# Designing a minibinder against YajD

The target is YajD, a putative HNH nuclease from Eubacteriales, and this sequence may be just one of its domains: MRIELFDAIKQGDTRKFYKSKEWLAKRSQIKIRDNNECQKCKRRGRYSKATCVHHKKHLKDYPELALTDDNLESLCDPCHNEEHPEKLIKKESSKKFINEERWE

The starting design is a 93-residue minibinder: SDEIYEQFIGDVYFDLLEVINGNPELREELYNDMEEGLNEVDDDEDEEDAKAYIKKLGKSISKAVSKRKKSKKFKKIIDRNTERELKKLEQQQ

Co-folded model of the target and the binder:
């Protein structure tokens, strides 16, 4: 991995990494490895199409593992959301003020 | 926070790989063109309008890849993925 990408991740500019040719190539390799299936769903005996490639150890905390195959797995959106509980908390907070769908 | 854009970019790239089908030199050229086009887009725009940002990404990638004089199929794939992503954003209302 180029030193400029490593420095960008450490500075919080993860978009530079996600736009890089190194990530584009690795992401595709991982989706091929995973047969385009969500790996969490597969472990649970279910099929779901993968929509993203997830860093098991987070990119900002472990930039040295950014392109490490064992740190990467394909996930569907629901499984990816489970790995980011801060995202779920934000969505639940927004829904507290919109209550119309609960009547159905 | 970059989830939507990473998914879009990755899906564009994954679909383009099928077109080049085992041509490693063309694959490397495609990698470089994609990165160049993506880096020309200012990331500050996504704070204002995610649809506008996706449009600009798609146009920039399409422009960068289209400088390969035989790339009409690449442009079609990029434009199709761009339109698909824009429709997803409309549905997230």
């Amino acid at each position: 991995m180029r030193i400029e990408l490593f420095d960008a991740i450490k500075q919080g500019d993860t978009r530079k990494f996600y736009k890089s040719k190194e990530w584009l190539a690795k992401r595709s390799q991982i989706k091929i490895r995973d047969n385009n299936e969500c790996q969490k769903c597969k472990r649970r005996g279910r099929y779901s199409k993968a929509t993203c490639v997830h860093h098991k150890k987070h990119l900002k905390d472990y930039p040295e593992l950014a392109l490490t195959d064992d740190n990467l797995e394909s996930l569907c959106d629901p499984c990816h959301n489970e790995e980011h509980p801060e995202k779920l908390i934000k969505k639940e907070s927004s829904k507290k003020f919109i209550n119309e769908e609960r009547w159905e | 926070s970059d989830e939507i854009y990473e998914q879009f970019i990755g899906d564009v790239y994954f679909d383009l790989l099928e077109v080049i089908n085992g041509n490693p030199e063309l694959r490397e050229e495609l990698y470089n063109d994609m990165e160049e086009g993506l880096n020309e887009v200012d990331d500050d725009e996504d704070e204002e309008d995610a649809k506008a940002y996706i449009k600009k990404l798609g146009k920039s990638i399409s422009k960068a890849v289209s400088k390969r004089k035989k790339s009409k199929k690449f442009k079609k794939i990029i434009d199709r993925n761009t339109e698909r992503e824009l429709k997803k954003l409309e549905q997230q209302q």

Its first helix lies across the target's L24, R27, S28 and K31, while its second meets K19, K21 and A25. Acidic binder loops reach toward R15, one of many positive side chains on this surface.

All structures and binding outcomes here are computational predictions, not experimental measurements. Each mutant is built on the best design so far and compared with it. Replaced residues belong to the binder, and the residues they touch belong to the target.

## Mutant 1

Problem: Y5 rests on R15, Y13 rests on L24, and L17 grazes S28. What do Y5Q, Y13S and L17K do?

Solution: The calculation strongly disfavors them and finds no reliable binding arrangement. Trading three largely hydrophobic side chains for polar ones probably sacrifices packing.

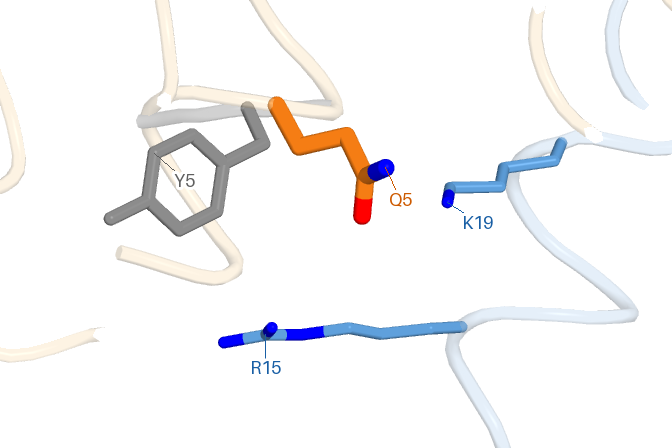
Y5Q near target R15 and K19, overlaid on the earlier pose, with the old side chain gray, the new one orange and target residues blue. The close-ups each come from a single predicted structure, whose polar contacts are dashed; the text goes by what most predictions agree on, which may be fewer bonds.

## Mutant 2

Problem: E6 lies against W23 and forms a salt bridge with R27, G10's backbone hydrogen-bonds to R27, and Y53 brushes R15. How do E6D, G10Q and Y53W fare?

Solution: They are strongly disfavored. D6 hardly reaches R27, Q10 packs and hydrogen-bonds there, and W53 has no lasting partner. The binder shifts and its Y5 leaves R15, possibly because glutamine crowds the close approach that glycine allows.

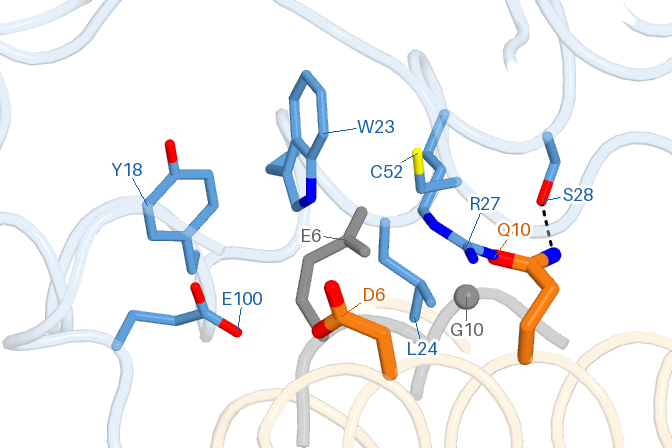
E6D and G10Q near target W23, L24 and R27.

## Mutant 3

Problem: S1 grazes R15, N39 grazes K19, and E35 has no steady partner. What follows from S1A, E35D and N39K?

Solution: This mutant is heavily disfavored, with no dependable pose. The sparse original contacts do not explain why, though K39 might be repelled by the target's K19.

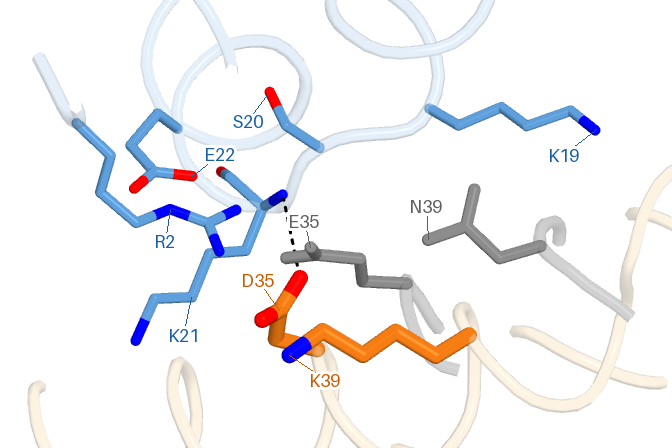
E35D and N39K near target K19, K21 and E22.

## Mutant 4

Problem: Y31 covers K21 and A25, L38 leans on K19, and Y53 skims R15. What happens with Y31R, L38M and Y53M?

Solution: The calculation disfavors the set by a wide margin and cannot place the binder confidently. Arginine beside the target's K21 is one plausible liability.

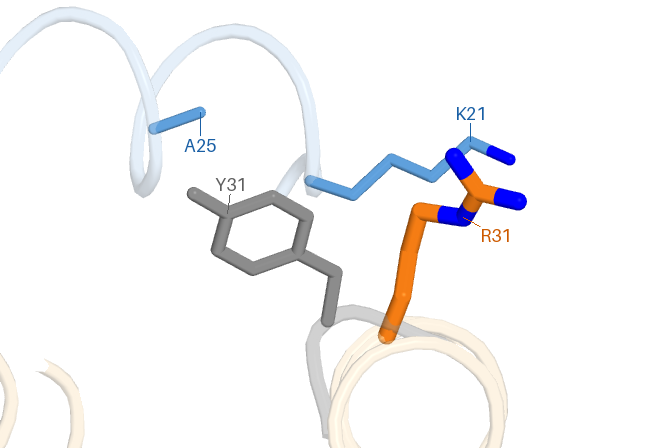
Y31R near target K21 and A25, overlaid on the earlier pose.

## Mutant 5

Problem: G10's backbone bonds to R27, Y13 meets L24, and L38 meets K19. What is the effect of G10S, Y13L and L38K?

Solution: The mutant is sharply disfavored, and no trustworthy pose emerges. Serine may crowd the glycine site, or K38 may repel the target's K19.

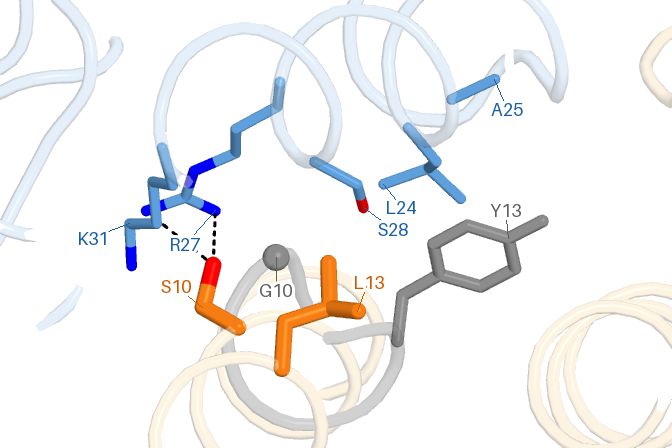
G10S and Y13L near target L24, R27 and S28.

## Mutant 6

Problem: D2 bonds to T14 and R15 and touches Y18. Q7 contacts C52 and D77, and F14 lies across S28, K31 and I32. How do D2Y, Q7N and F14Y compare?

Solution: The calculation favors them, and all three carry forward. In a shifted pose, Y2 packs against H80 and H84, N7 keeps C52 and hydrogen-bonds to R27, and Y14 retains S28 and K31. The binder's I9 also reaches L24. The added packing may help, but no single replacement can take the credit.

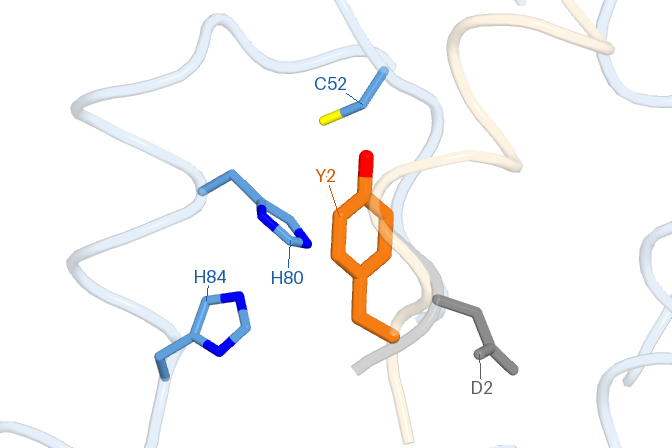
D2Y near target H80 and H84, with the old binder overlaid on the new pose.

## Mutant 7

Problem: E6 contacts Y18, W23 and R27, Y31 covers K21 and A25, and A50 has no steady partner. What do E6M, Y31L and A50I bring?

Solution: This trio is favored and becomes the best design so far. The pose moves: M6 packs on Y18, L31 adds L24, and the binder's E35 meets K21, while I50 stays off the target. Better hydrophobic fit may outweigh the lost salt bridge to R27.

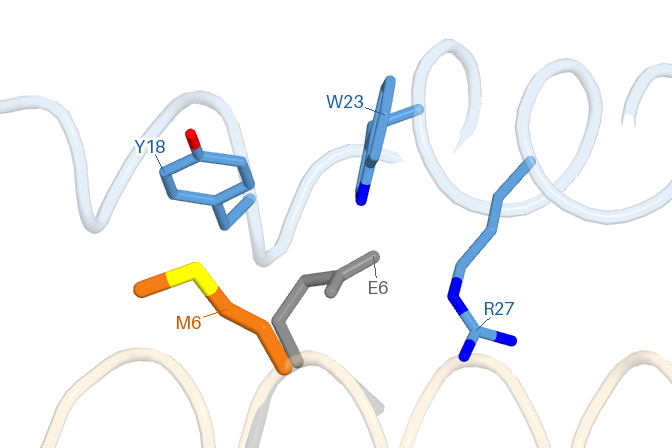
E6M near target Y18, W23 and R27.

## Mutant 8

Problem: N7 touches C52 and hydrogen-bonds to R27, while S1 and N81 have no lasting partners. What comes of S1Q, N7Q and N81R?

Solution: They are disfavored. Q7 bonds to R27 and K31, but the binder moves and its D11 loses salt bridges to both. The longer amide may be competing with a better, charged partner.

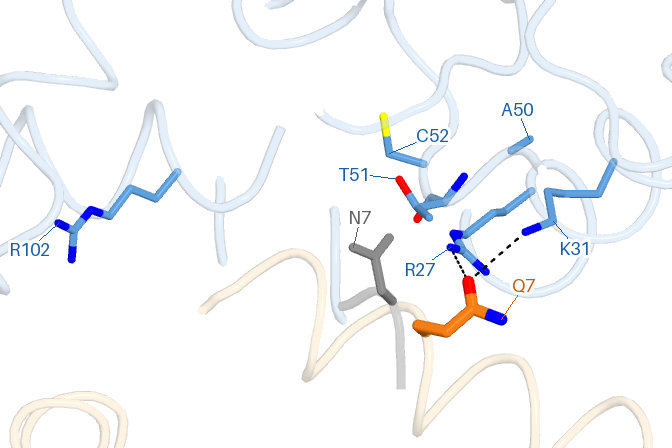
N7Q near target R27, K31 and C52.

## Mutant 9

Problem: Y2 now only brushes R15 and W103. What does Y2E do alone?

Solution: The calculation favors it, so it is kept. The pose shifts, yet E2 makes no steady contact. Contacts do not explain the gain, although negative charge may suit this basic surface.

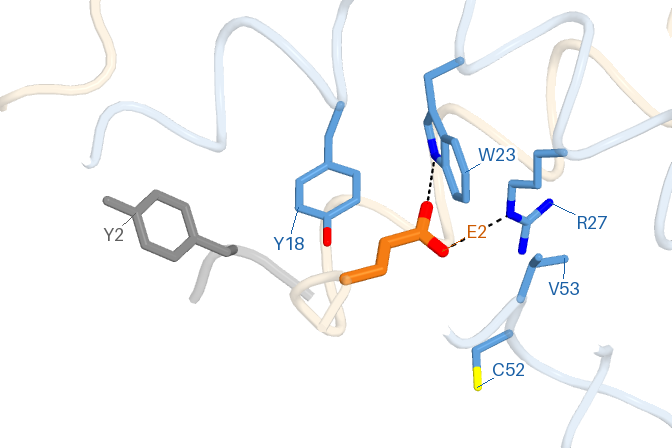
Y2E with target Y18, W23 and R27, the old binder overlaid on the new pose.

## Mutant 10

Problem: D43 touches R15 and forms a salt bridge with K19, D46 forms one with R15, and S1 is free. How do S1D, D43N and D46R fare?

Solution: They are strongly disfavored. N43 makes a hydrogen bond to K19, but both salt bridges vanish. R46 now faces the target's R15 and D1 approaches its E86, so like-charge repulsion probably adds to the cost.

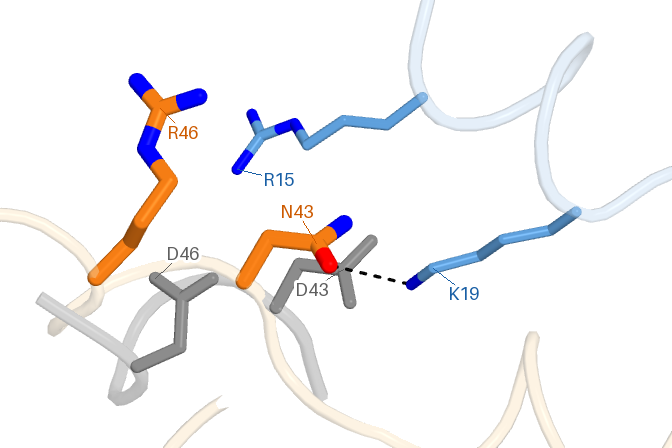
D43N and D46R near target R15 and K19.

## Mutant 11

Problem: Y13 spans L24 and S28. What is the effect of Y13M?

Solution: The calculation has no real preference, and tyrosine stays. M13 packs on L24 alone, while the binder's Y14 gains I32 and N36. A long hydrophobic side chain apparently can stand in for the ring.

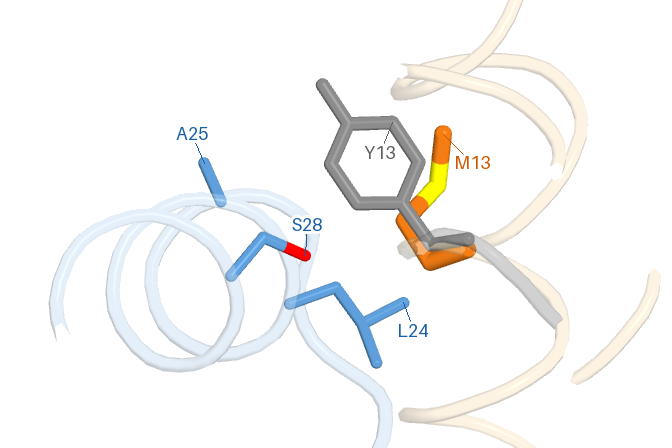
Y13M near target L24, A25 and S28.

## Mutant 12

Problem: E28 forms a salt bridge with K21, E35 with the target's R2, and D43 with K19. E35 also packs on S20 and K21, near the acidic E22. What happens with E28Q, E35Q and D43I?

Solution: The result is heavily disfavored. The binder shifts, Q28 and I43 barely reach the target, and Q35 bonds to the backbone of K19 and K21. Neutral side chains seem unable to make up for the lost charge pairs.

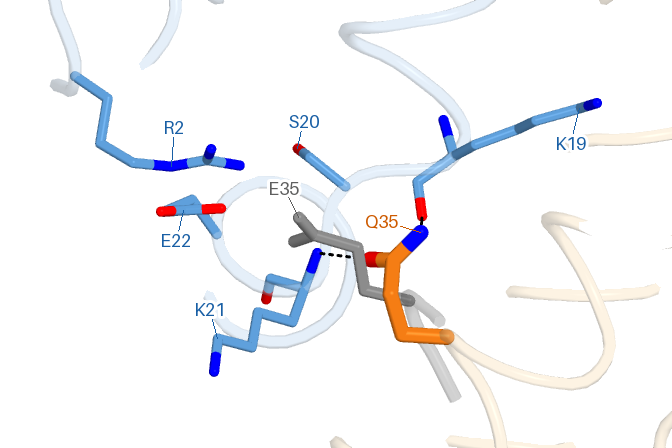
E35Q near target R2, K19 and K21.

## Mutant 13

Problem: E35 engages the target's R2, S20 and K21, L38 packs and backbone-bonds with K19, and Y53 grazes K19. What do E35P, L38I and Y53A do?

Solution: The calculation strongly disfavors them and gives no convincing pose. Proline lacks the backbone NH that a helix uses for hydrogen bonding, so it may distort the binder's second helix.

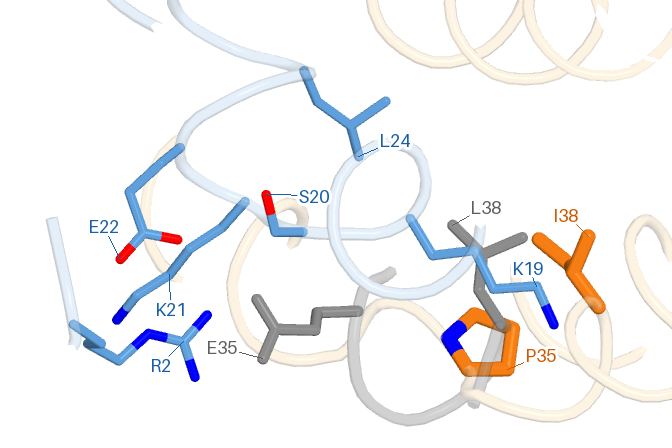
E35P and L38I near target K19, S20 and K21, overlaid on the earlier pose.

## Mutant 14

Problem: Y14 lies against S28 and K31. What follows from Y14D?

Solution: It is neither favored nor disfavored, so tyrosine remains. D14 forms salt bridges with R27 and K31 and hydrogen-bonds to S28. These polar contacts seem to offset the lost packing.

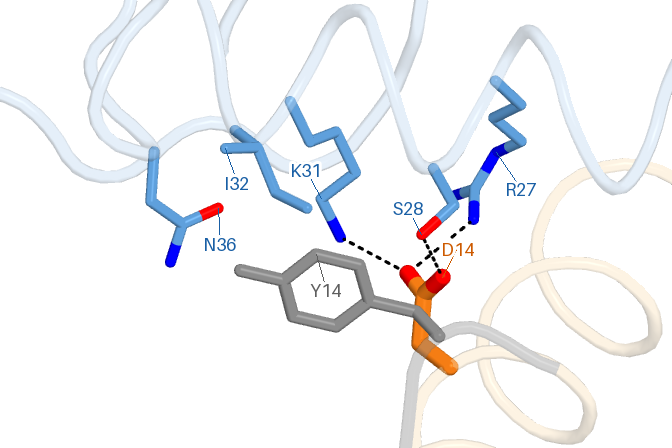
Y14D near target R27, S28 and K31.

## Mutant 15

Problem: L31 packs against K21 and L24, while E2 and E40 lack steady partners. How do E2D, L31Y and E40A compare?

Solution: The calculation disfavors them. D2 gains a salt bridge to R15, Y31 keeps both contacts, and A40 stays free. However, the binder's M34 loses L24 and its E35 loses the target's R2, perhaps because the larger ring disturbs the second helix's fit.

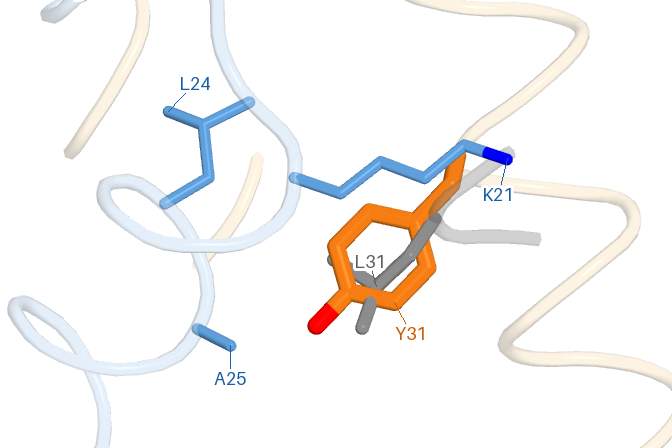
L31Y near target K21, L24 and A25.

## Mutant 16

Problem: Y5 packs and hydrogen-bonds with R15, N7 touches C52, and L38 holds K19. What comes of Y5D, N7A and L38W?

Solution: They are disfavored by a large margin. W38 retains K19, but D5 loses R15 and A7 only skims R27. The binder shifts, and its G10, D11 and Y13 each lose a contact. Lost packing or tryptophan's bulk may unseat the first helix.

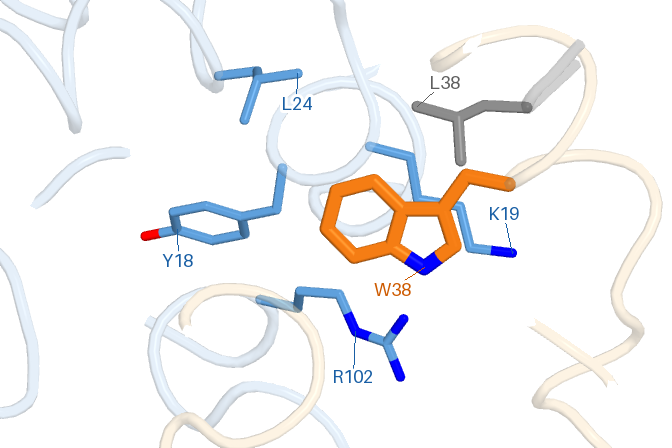
L38W near target Y18, K19 and L24.

## Mutant 17

Problem: I9 packs against K19 and L24, while E2 and I4 have no steady partners. What do E2R, I4A and I9T do?

Solution: The mutant is strongly disfavored, and its placement is uncertain. Threonine may weaken the hydrophobic contact, and arginine adds positive charge against a basic target.

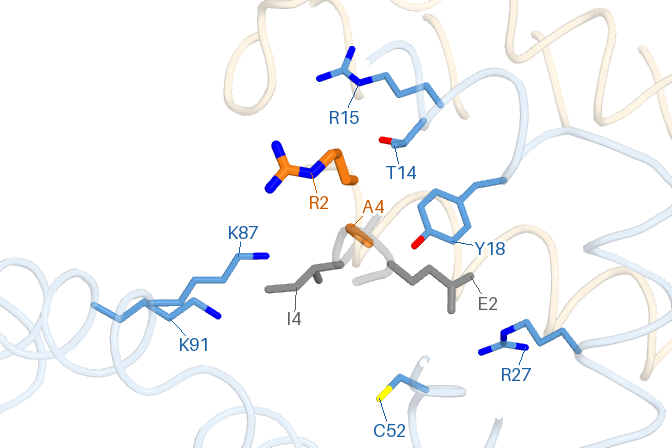
E2R and I4A with target R15, Y18 and R27, overlaid on the earlier pose.

## What the target wants

The best design overall is mutant 9, which combines D2E, E6M, Q7N, F14Y, Y31L and A50I. The calculation strongly favors it over the start and models its interface confidently.

Its sequence is: SEEIYMNFIGDVYYDLLEVINGNPELREELLNDMEEGLNEVDDDEDEEDIKAYIKKLGKSISKAVSKRKKSKKFKKIIDRNTERELKKLEQQQ

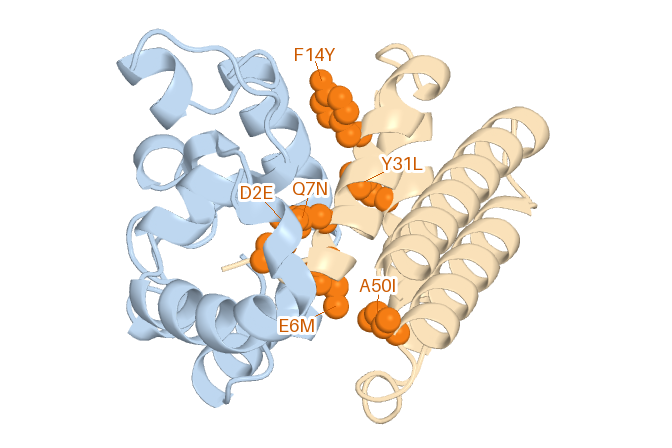
The final complex, with the target pale blue, the binder pale orange and side chains that differ from the start as orange spheres.

The predictions favor hydrophobic packing surrounded by acidic side chains. The binder's I9, Y13, L31 and M34 gather around the target's L24, while Y5 and M6 cover R15 and Y18, and L38 rests on K19. The binder's D11 pairs with R27 and K31, E28 with K21, E35 with R2, D43 with K19, and D46 with R15. The favored design also keeps glycine at binder position 10 and the short N7 against C52.

In the models, binder position 13 tolerates methionine, position 14 takes tyrosine or aspartate, and position 2 prefers glutamate to tyrosine. The remaining lessons come from grouped replacements and are less certain. The predictions argue against removing the acidic partners, adding positive charge near the target's lysines and arginines, enlarging G10, making the packing residues polar, or placing proline in the second helix.